# Fitting a minibinder to an Rrf2 family regulator

An arginine projects from a helix of the target, an Rrf2 family transcriptional regulator from Ktedonobacterales, and meets both acidic and hydrophobic side chains on an 85-residue minibinder. All structures and binding effects here are computed predictions, with nothing measured experimentally.

Target: MDSHLLANTGWFRIAVQSLVLLAETDGLCKSATIAQELKAHATFLRRVMVSLVQAQIVEAREGRDGGYRLARPPESITLADVYRATRGVCQVEGSASRDISSNARVQQAFSEITCEIEHSFLALLERYTIASLMEKTPNPLNMN

Starting binder: GELKIYKYETNKEATELDLSEFTPELIQALLSAKVYDYDSNDNYWILIVLATVNGEKAWYEIDIPKDNKAVTDKFAEVFGEYIKQ

Predicted complex (target, then binder):
């Protein structure tokens, strides 16, 4: 599965879960610890974490006592931000198509529809933040 | 086993570098970099570093084969605190 929306669902899910874990953790957390908590492959998790650092969603501290933490408050991190960081960018092949045959036109039309779906998906994701996904322990007085 | 180096690029999966890309410039930059994350498995010590090569700052993963003394010794000269022998 190549570089399209559906191919990146695993990266997106792990990234979101990692960010919620980091938001609920005081201090720095190593990728190996995050991978263990999420039961994710360590290599996959490390690559996800670097992608999030590159997008300035996570910051990394060097050294044996280093690790990862959120670079900004969880209420400022939208799920659209996370999706973009994990390869959620729609790529419309512009006029690079050389042949406007019926087969090429169908391929282009399908690509444009896929791009519209991804754009709508991103617009929906802008409504949610990492903070909105965090499970908060209900105040017992409010629950009763 | 053999040394493996991966370069992390924005919006792309990490790319394993070919042996032809193991220039002295790359190796020196990696040996000069600071470690931001590390791990190990049965076969490798694993380091994540931020290095500048030809003016380009990028993230790299260095997989150091535990069964290759020449390679392990070279990296242990700099990264000994991460490479237990």
């Amino acid at each position: 599965m190549d570089s399209h929306l559906l191919a990146n669902t695993g990266w997106f899910r792990i990234a979101v879960q990692s960010l919620v874990l980091l938001a609920e953790t005081d201090g720095l957390c190593k990728s190996a610890t995050i991978a263990q908590e999420l039961k994710a492959h360590a290599t996959f998790l490390r690559r996800v974490m670097v992608s999030l650092v590159q997008a300035q969603i996570v910051e990394a501290r060097e050294g044996r006592d280093g690790g990862y933490r959120l670079a900004r408050p969880p209420e400022s991190i939208t799920l659209a931000d996370v999706y973009r960081a994990t390869r959620g960018v729609c790529q419309v092949e512009g006029s690079a198509s050389r042949d406007i045959s019926s087969n090429a036109r169908v391929q282009q039309a399908f690509s444009e529809i896929t791009c519209e779906i991804e754009h709508s998906f991103l617009a929906l994701l802008e409504r949610y933040t990492i903070a909105s996904l965090m499970e908060k322990t209900p105040n017992p007085l409010n629950m009763n | 086993g053999e040394l493996k180096i991966y370069k992390y690029e924005t919006n792309k999966e990490a790319t394993e570098l070919d042996l032809s890309e193991f220039t002295p410039e790359l190796i020196q930059a990696l040996l000069s970099a600071k470690v931001y994350d590390y791990d190990s498995n049965d076969n490798y010590w694993i380091l994540i570093v931020l290095a500048t090569v030809n003016g380009e700052k990028a993230w790299y993963e260095i997989d150091i084969p535990k069964d290759n003394k020449a390679v392990t010794d070279k990296f242990a000269e700099v990264f000994g605190e991460y490479i237990k022998q």

That arginine, target R46, forms salt bridges with binder D39 and E61 and rests against binder I46 and I48. Each trial makes several swaps in the incumbent, the best binder so far.

## Along the target's E62–R64 loop

Trial 1. Binder Y38 lies against target K30 and R64 and hydrogen-bonds to the R64 backbone, E61 pairs with target R46, and Y82 covers target G63 and R64. Do Y38→R, E61→Q and Y82→H leave binding intact?

Prediction: No, they impair it. R38 keeps only the K30 contact, Q61 trades the salt bridge for a hydrogen bond, and H82 hardly reaches the loop. Looser packing and the lost charge pair may both contribute.

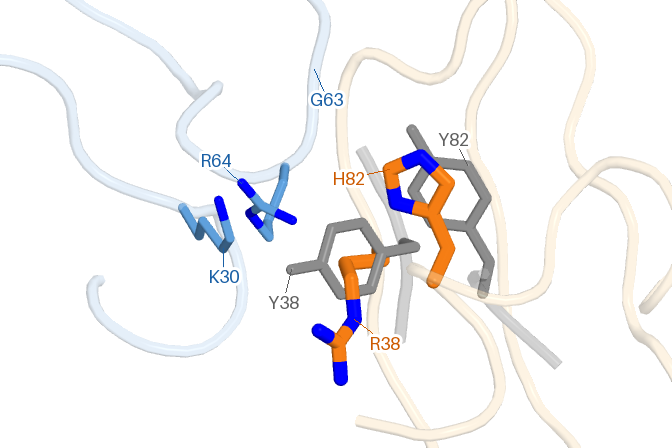
Y38→R and Y82→H near target K30, G63 and R64, with old side chains gray, new ones orange and target residues blue. In every panel, a dashed line is a polar contact in that particular model; only those that persist from model to model count as bonds in the text.

Trial 2. Binder K34 rests on target E62, and V35 shares a backbone hydrogen bond with target G63. How would K34→P and V35→W change the interaction?

Prediction: They would weaken it greatly. W35 keeps the bond and adds packing on G63 and R64, but P34 only grazes E62, and binder Y38 loses its hydrogen bond. Rigid proline or bulky tryptophan may disturb the neighboring fit.

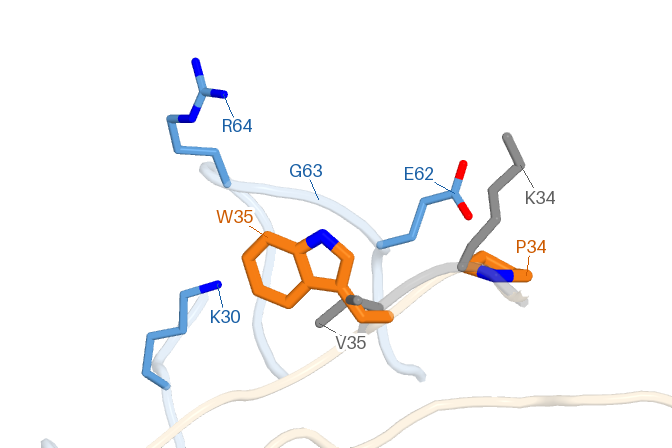
K34→P and V35→W beside target E62, G63 and R64.

## Around target Q54 and across the binder's sheet

Trial 3. Binder E9 and T10 only brush target Q54, while E81 contacts target R64 through packing and a backbone hydrogen bond. What is the verdict on E9→N, T10→Y and E81→V?

Prediction: Beneficial, and all three enter the incumbent. Y10 reaches target Q54, A55 and A85, while N9 stays peripheral. V81 still leans on R64, whose backbone now hydrogen-bonds with binder Y82. The surface covered by the new ring is a plausible cause, though its share cannot be separated.

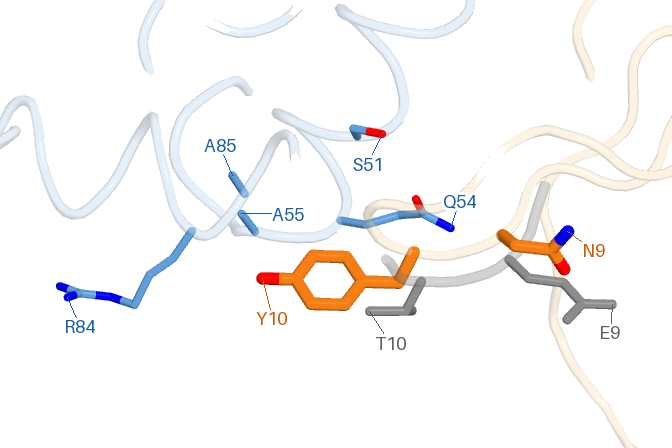
T10→Y and E9→N near target S51, Q54, A55 and A85.

Trial 4. Binder Y10 covers target Q54, A55 and A85. N11 hydrogen-bonds to the target's R84 backbone and touches T86 and R87, and W59 lies on target V50, V53 and Q54. Do Y10→L, N11→E and W59→L reduce the modelled affinity?

Prediction: Yes, sharply. No reliable bound arrangement emerges. Leucine is hydrophobic, but it may be a poor substitute for broad aromatic rings on this helix.

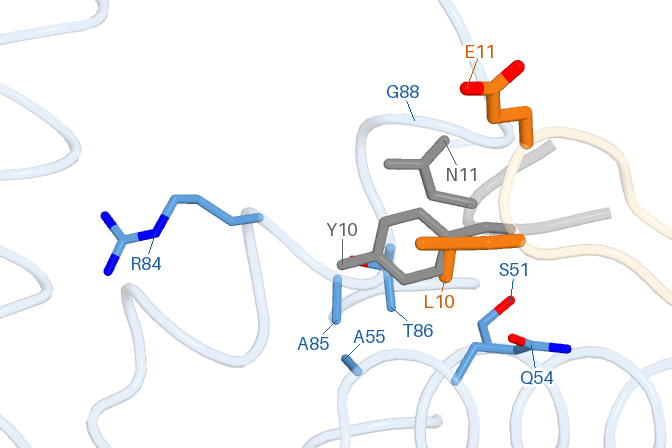
Y10→L and N11→E near target Q54, R84, A85 and T86.

Trial 5. Binder Y6 grazes target R47, Y36 lies along target A60, R61 and E62, and I48 supports target R46. Do Y6→E, Y36→S and I48→D help or harm binding?

Prediction: They harm it severely, and the binder can no longer be placed with confidence. Serine removes the ring, and aspartate may cost more to strip of water than it recovers from the nearby arginine.

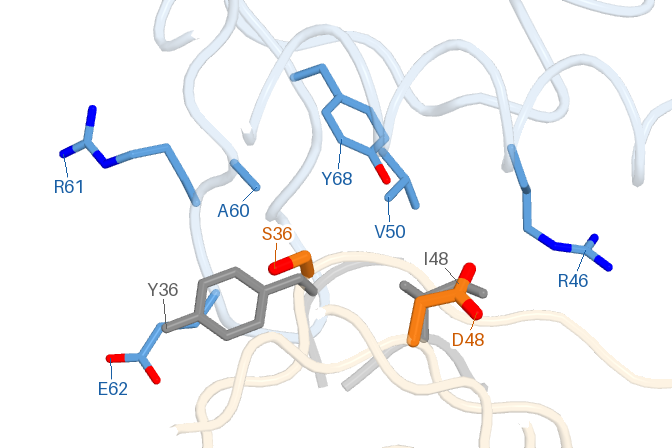
Y36→S and I48→D near target R46, A60, R61 and E62.

Trial 6. Binder Y10 meets target Q54, A55 and A85, and Y36 spans target A60 to E62. Do Y10→L and Y36→D leave binding intact?

Prediction: No, they badly impair it, leaving no dependable model of the complex. Aromatic packing is probably lost at separate patches, and D36 may also repel target E62.

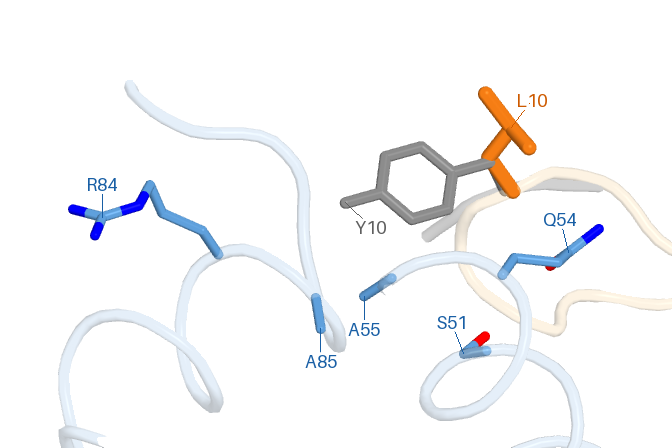
Y10→L laid onto the incumbent's pose, near target Q54, A55 and A85.

## The target's R46–R47 helix and flanking loops

Trial 7. Binder N11 bonds to the target's R84 backbone and touches T86 and R87, while A14 sits against target R47. How would N11→L and A14→V change the interaction?

Prediction: They would weaken it. V14 retains its contact, but L11 only skims target Q54, R84 and R87. Losing the hold around T86 and R87 seems to outweigh gains elsewhere, including a salt bridge from binder K34 to target E62.

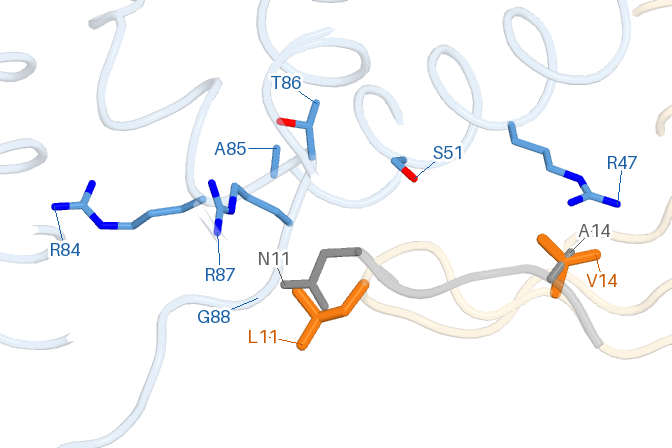
N11→L and A14→V near target R47, R84, T86 and R87.

Trial 8. Binder K34 touches target E62, D39 pairs with target R46, and W59 covers target V50, V53 and Q54. What is the verdict on K34→H, D39→Y and W59→H?

Prediction: Highly detrimental, with the binder's position left uncertain. Tyrosine cannot replace the charge facing R46, and the smaller, more polar histidine probably covers the valines less well than tryptophan.

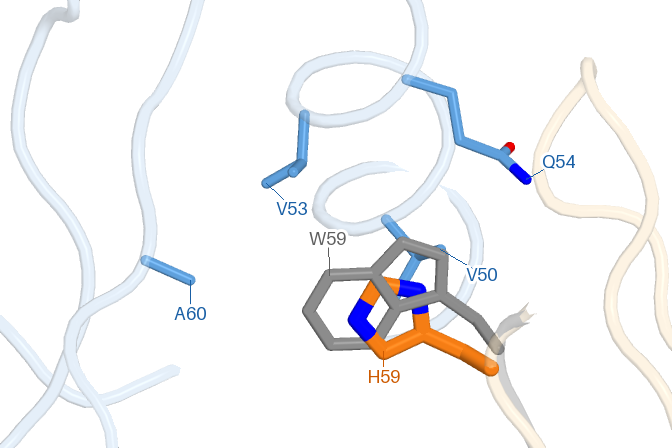
W59→H laid onto the incumbent's pose, near target V50, V53 and Q54.

Trial 9. Binder A14 rests on target R47, and K34 on target E62. Do A14→L and K34→I reduce the computed affinity?

Prediction: Yes, greatly. I34 still meets E62, but L14 finds no lasting contact, and binder N11 lets go of target R84 and R87. Leucine may be too large for alanine's place, shifting the neighboring binder loop.

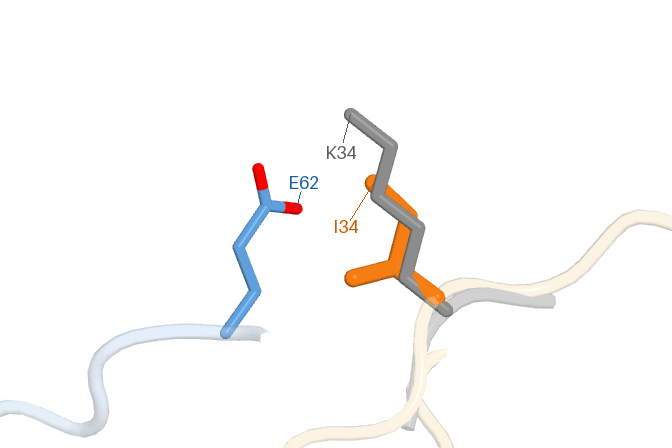
K34→I beside target E62.

Trial 10. Binder Y6 brushes target R47, A14 lies against it, and E61 pairs with target R46. Do Y6→W, A14→Q and E61→D help or harm binding?

Prediction: They harm it. Q14 gains a hydrogen bond to R47, but W6 makes no stable contact, D61 scarcely reaches R46, and binder N11 again releases target R84 and R87. Aspartate appears too short, and extra bulk at position 14 may again displace the loop.

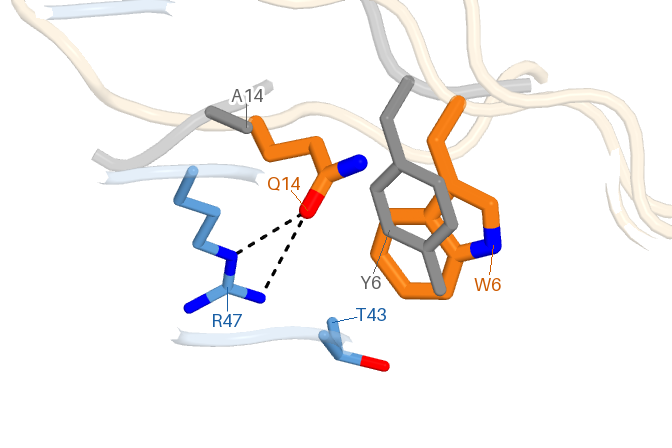
A14→Q and Y6→W near target T43 and R47.

Trial 11. Binder N9 skims target S51 and Q54, I48 supports target R46, and Y82 covers target G63 and R64 while bonding to the latter's backbone. Do N9→F, I48→E and Y82→E leave binding intact?

Prediction: No, they impair it severely, and no convincing complex forms. As in trial 5, acids replacing packing residues may fail because an arginine also offers a hydrocarbon stem that suits nonpolar neighbors.

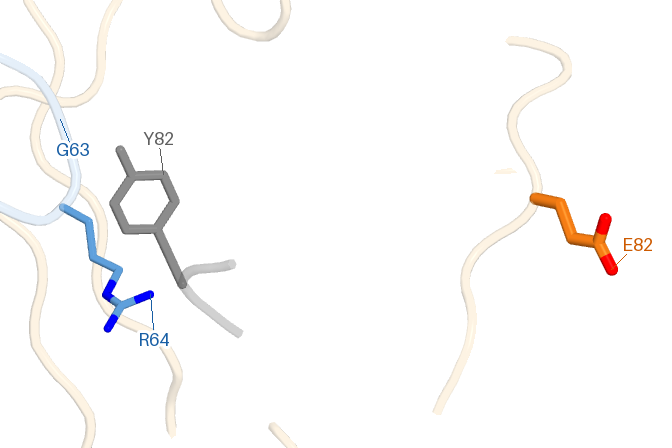
Y82→E laid onto the incumbent's pose, beside target G63 and R64.

## The patch between target W11 and T86

Trial 12. Binder N11 bonds to the target's R84 backbone and touches T86 and R87, while K12 hardly reaches target W11. How would N11→Y and K12→R change the interaction?

Prediction: They would strengthen it, and both join the incumbent. Y11 gives up the hydrogen bond but lies along target T86, R87 and G88. R12 settles against target W11, R47, V48 and T86 and hydrogen-bonds to the T86 backbone. The broader fit apparently outweighs having R12 close to positively charged R87.

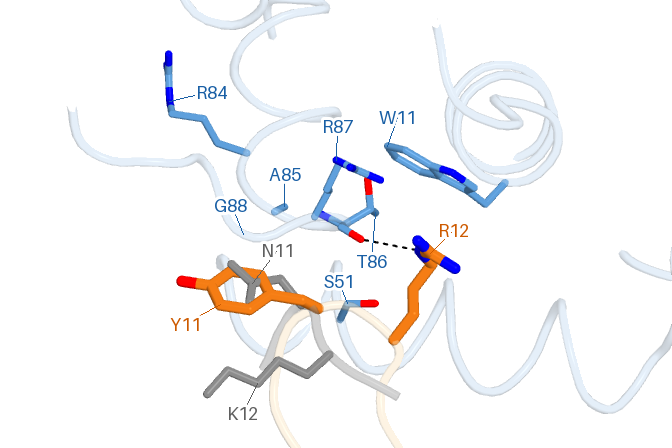
N11→Y and K12→R near target W11, T86, R87 and G88.

Trial 13. Binder R12 occupies that patch, D37 hydrogen-bonds to target S31 and Y68, and E61 pairs with target R46. What is the verdict on R12→L, D37→S and E61→D?

Prediction: Strongly detrimental, with no trustworthy placement of the binder. Each swap shortens a side chain that makes a polar contact, so several anchors may fail together.

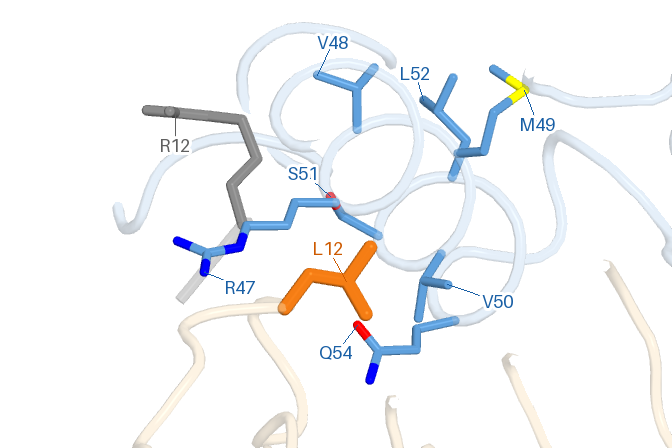
R12→L laid onto the incumbent's pose, near target R47, V48 and S51.

Trial 14. Binder R12 contacts target W11, R47, V48 and T86, and Y36 covers target A60 to E62. Do R12→A and Y36→E reduce the expected affinity?

Prediction: Yes, by a wide margin, and the bound geometry is unresolved. Alanine presumably leaves the arginine's space empty, while glutamate replaces a ring with negative charge near target E62.

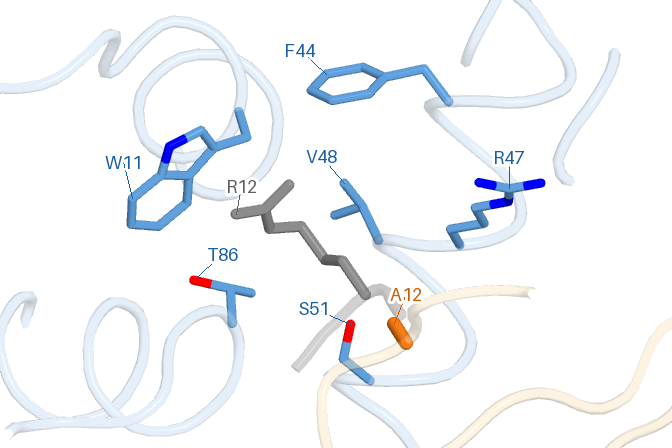
R12→A laid onto the incumbent's pose, near target W11, R47, V48 and T86.

## The binder's central strands

Trial 15. Binder Y36 covers target A60 to E62, Y38 touches target K30 and bonds to the R64 backbone, and I46 rests on target R46. Do Y36→R, Y38→F and I46→F help or harm binding?

Prediction: They harm it greatly, and no clear binding mode remains. Possible causes include the lost ring at position 36, the missing hydroxyl at 38 and crowding at 46.

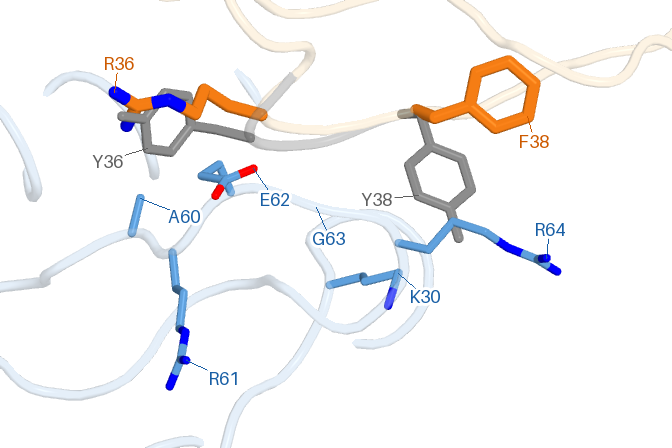
Y36→R and Y38→F laid onto the incumbent's pose, near target K30, A60, E62 and R64.

Trial 16. Binder W59 covers target V50, V53 and Q54, E61 pairs with target R46, and V81 leans on target R64. Do W59→Y, E61→D and V81→E leave binding intact?

Prediction: No, they impair it heavily. Y59 keeps the valines but loses Q54, D61 has no steady partner, and E81 trades packing for a backbone hydrogen bond to R64. Farther away, binder Y11 releases target T86 and R87, and R12 loses target R47, suggesting that shorter central side chains unsettle the wider interface.

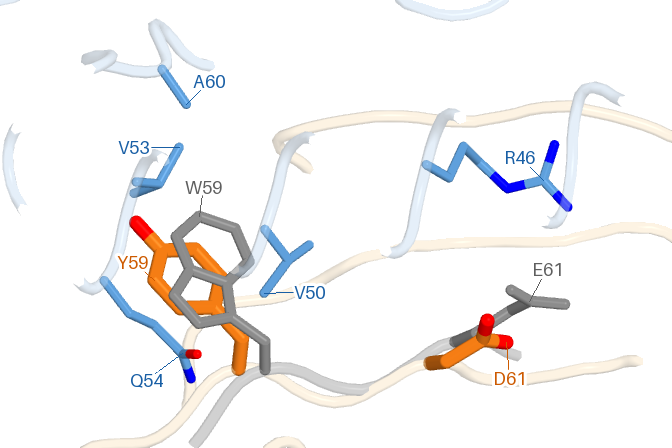
W59→Y and E61→D near target R46, V50, V53 and Q54.

## The whole interface

The best design comes from trial 12 and carries E9→N, T10→Y, N11→Y, K12→R and E81→V.

Final binder: GELKIYKYNYYREATELDLSEFTPELIQALLSAKVYDYDSNDNYWILIVLATVNGEKAWYEIDIPKDNKAVTDKFAEVFGVYIKQ

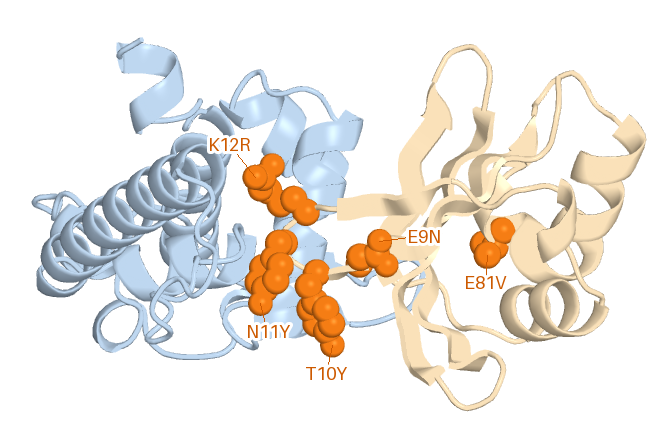
The final complex, with the target pale blue, the binder pale orange and side chains that differ from the start as orange spheres.

No swap is tested alone, so individual preferences remain inferences. Around target R46, the predictions favor acids at binder positions 39 and 61, with glutamate's reach at 61, and isoleucine packing at 46 and 48. Along target A60 to R64, they favor binder tyrosines at 36, 38 and 82 beside the V35 backbone bond, with D37 hydrogen-bonding to target S31 and Y68.

Elsewhere they favor large side chains: binder W59 over target V50 and V53, Y10 on target Q54, Y11 along target T86 to G88, and R12 between target W11 and T86. Binder position 14 appears best left as alanine. The predictions argue against shrinking the aromatic contacts, shortening E61 or R12, putting proline and tryptophan together at 34 and 35, and replacing a packing residue with an acid merely because a target arginine is near.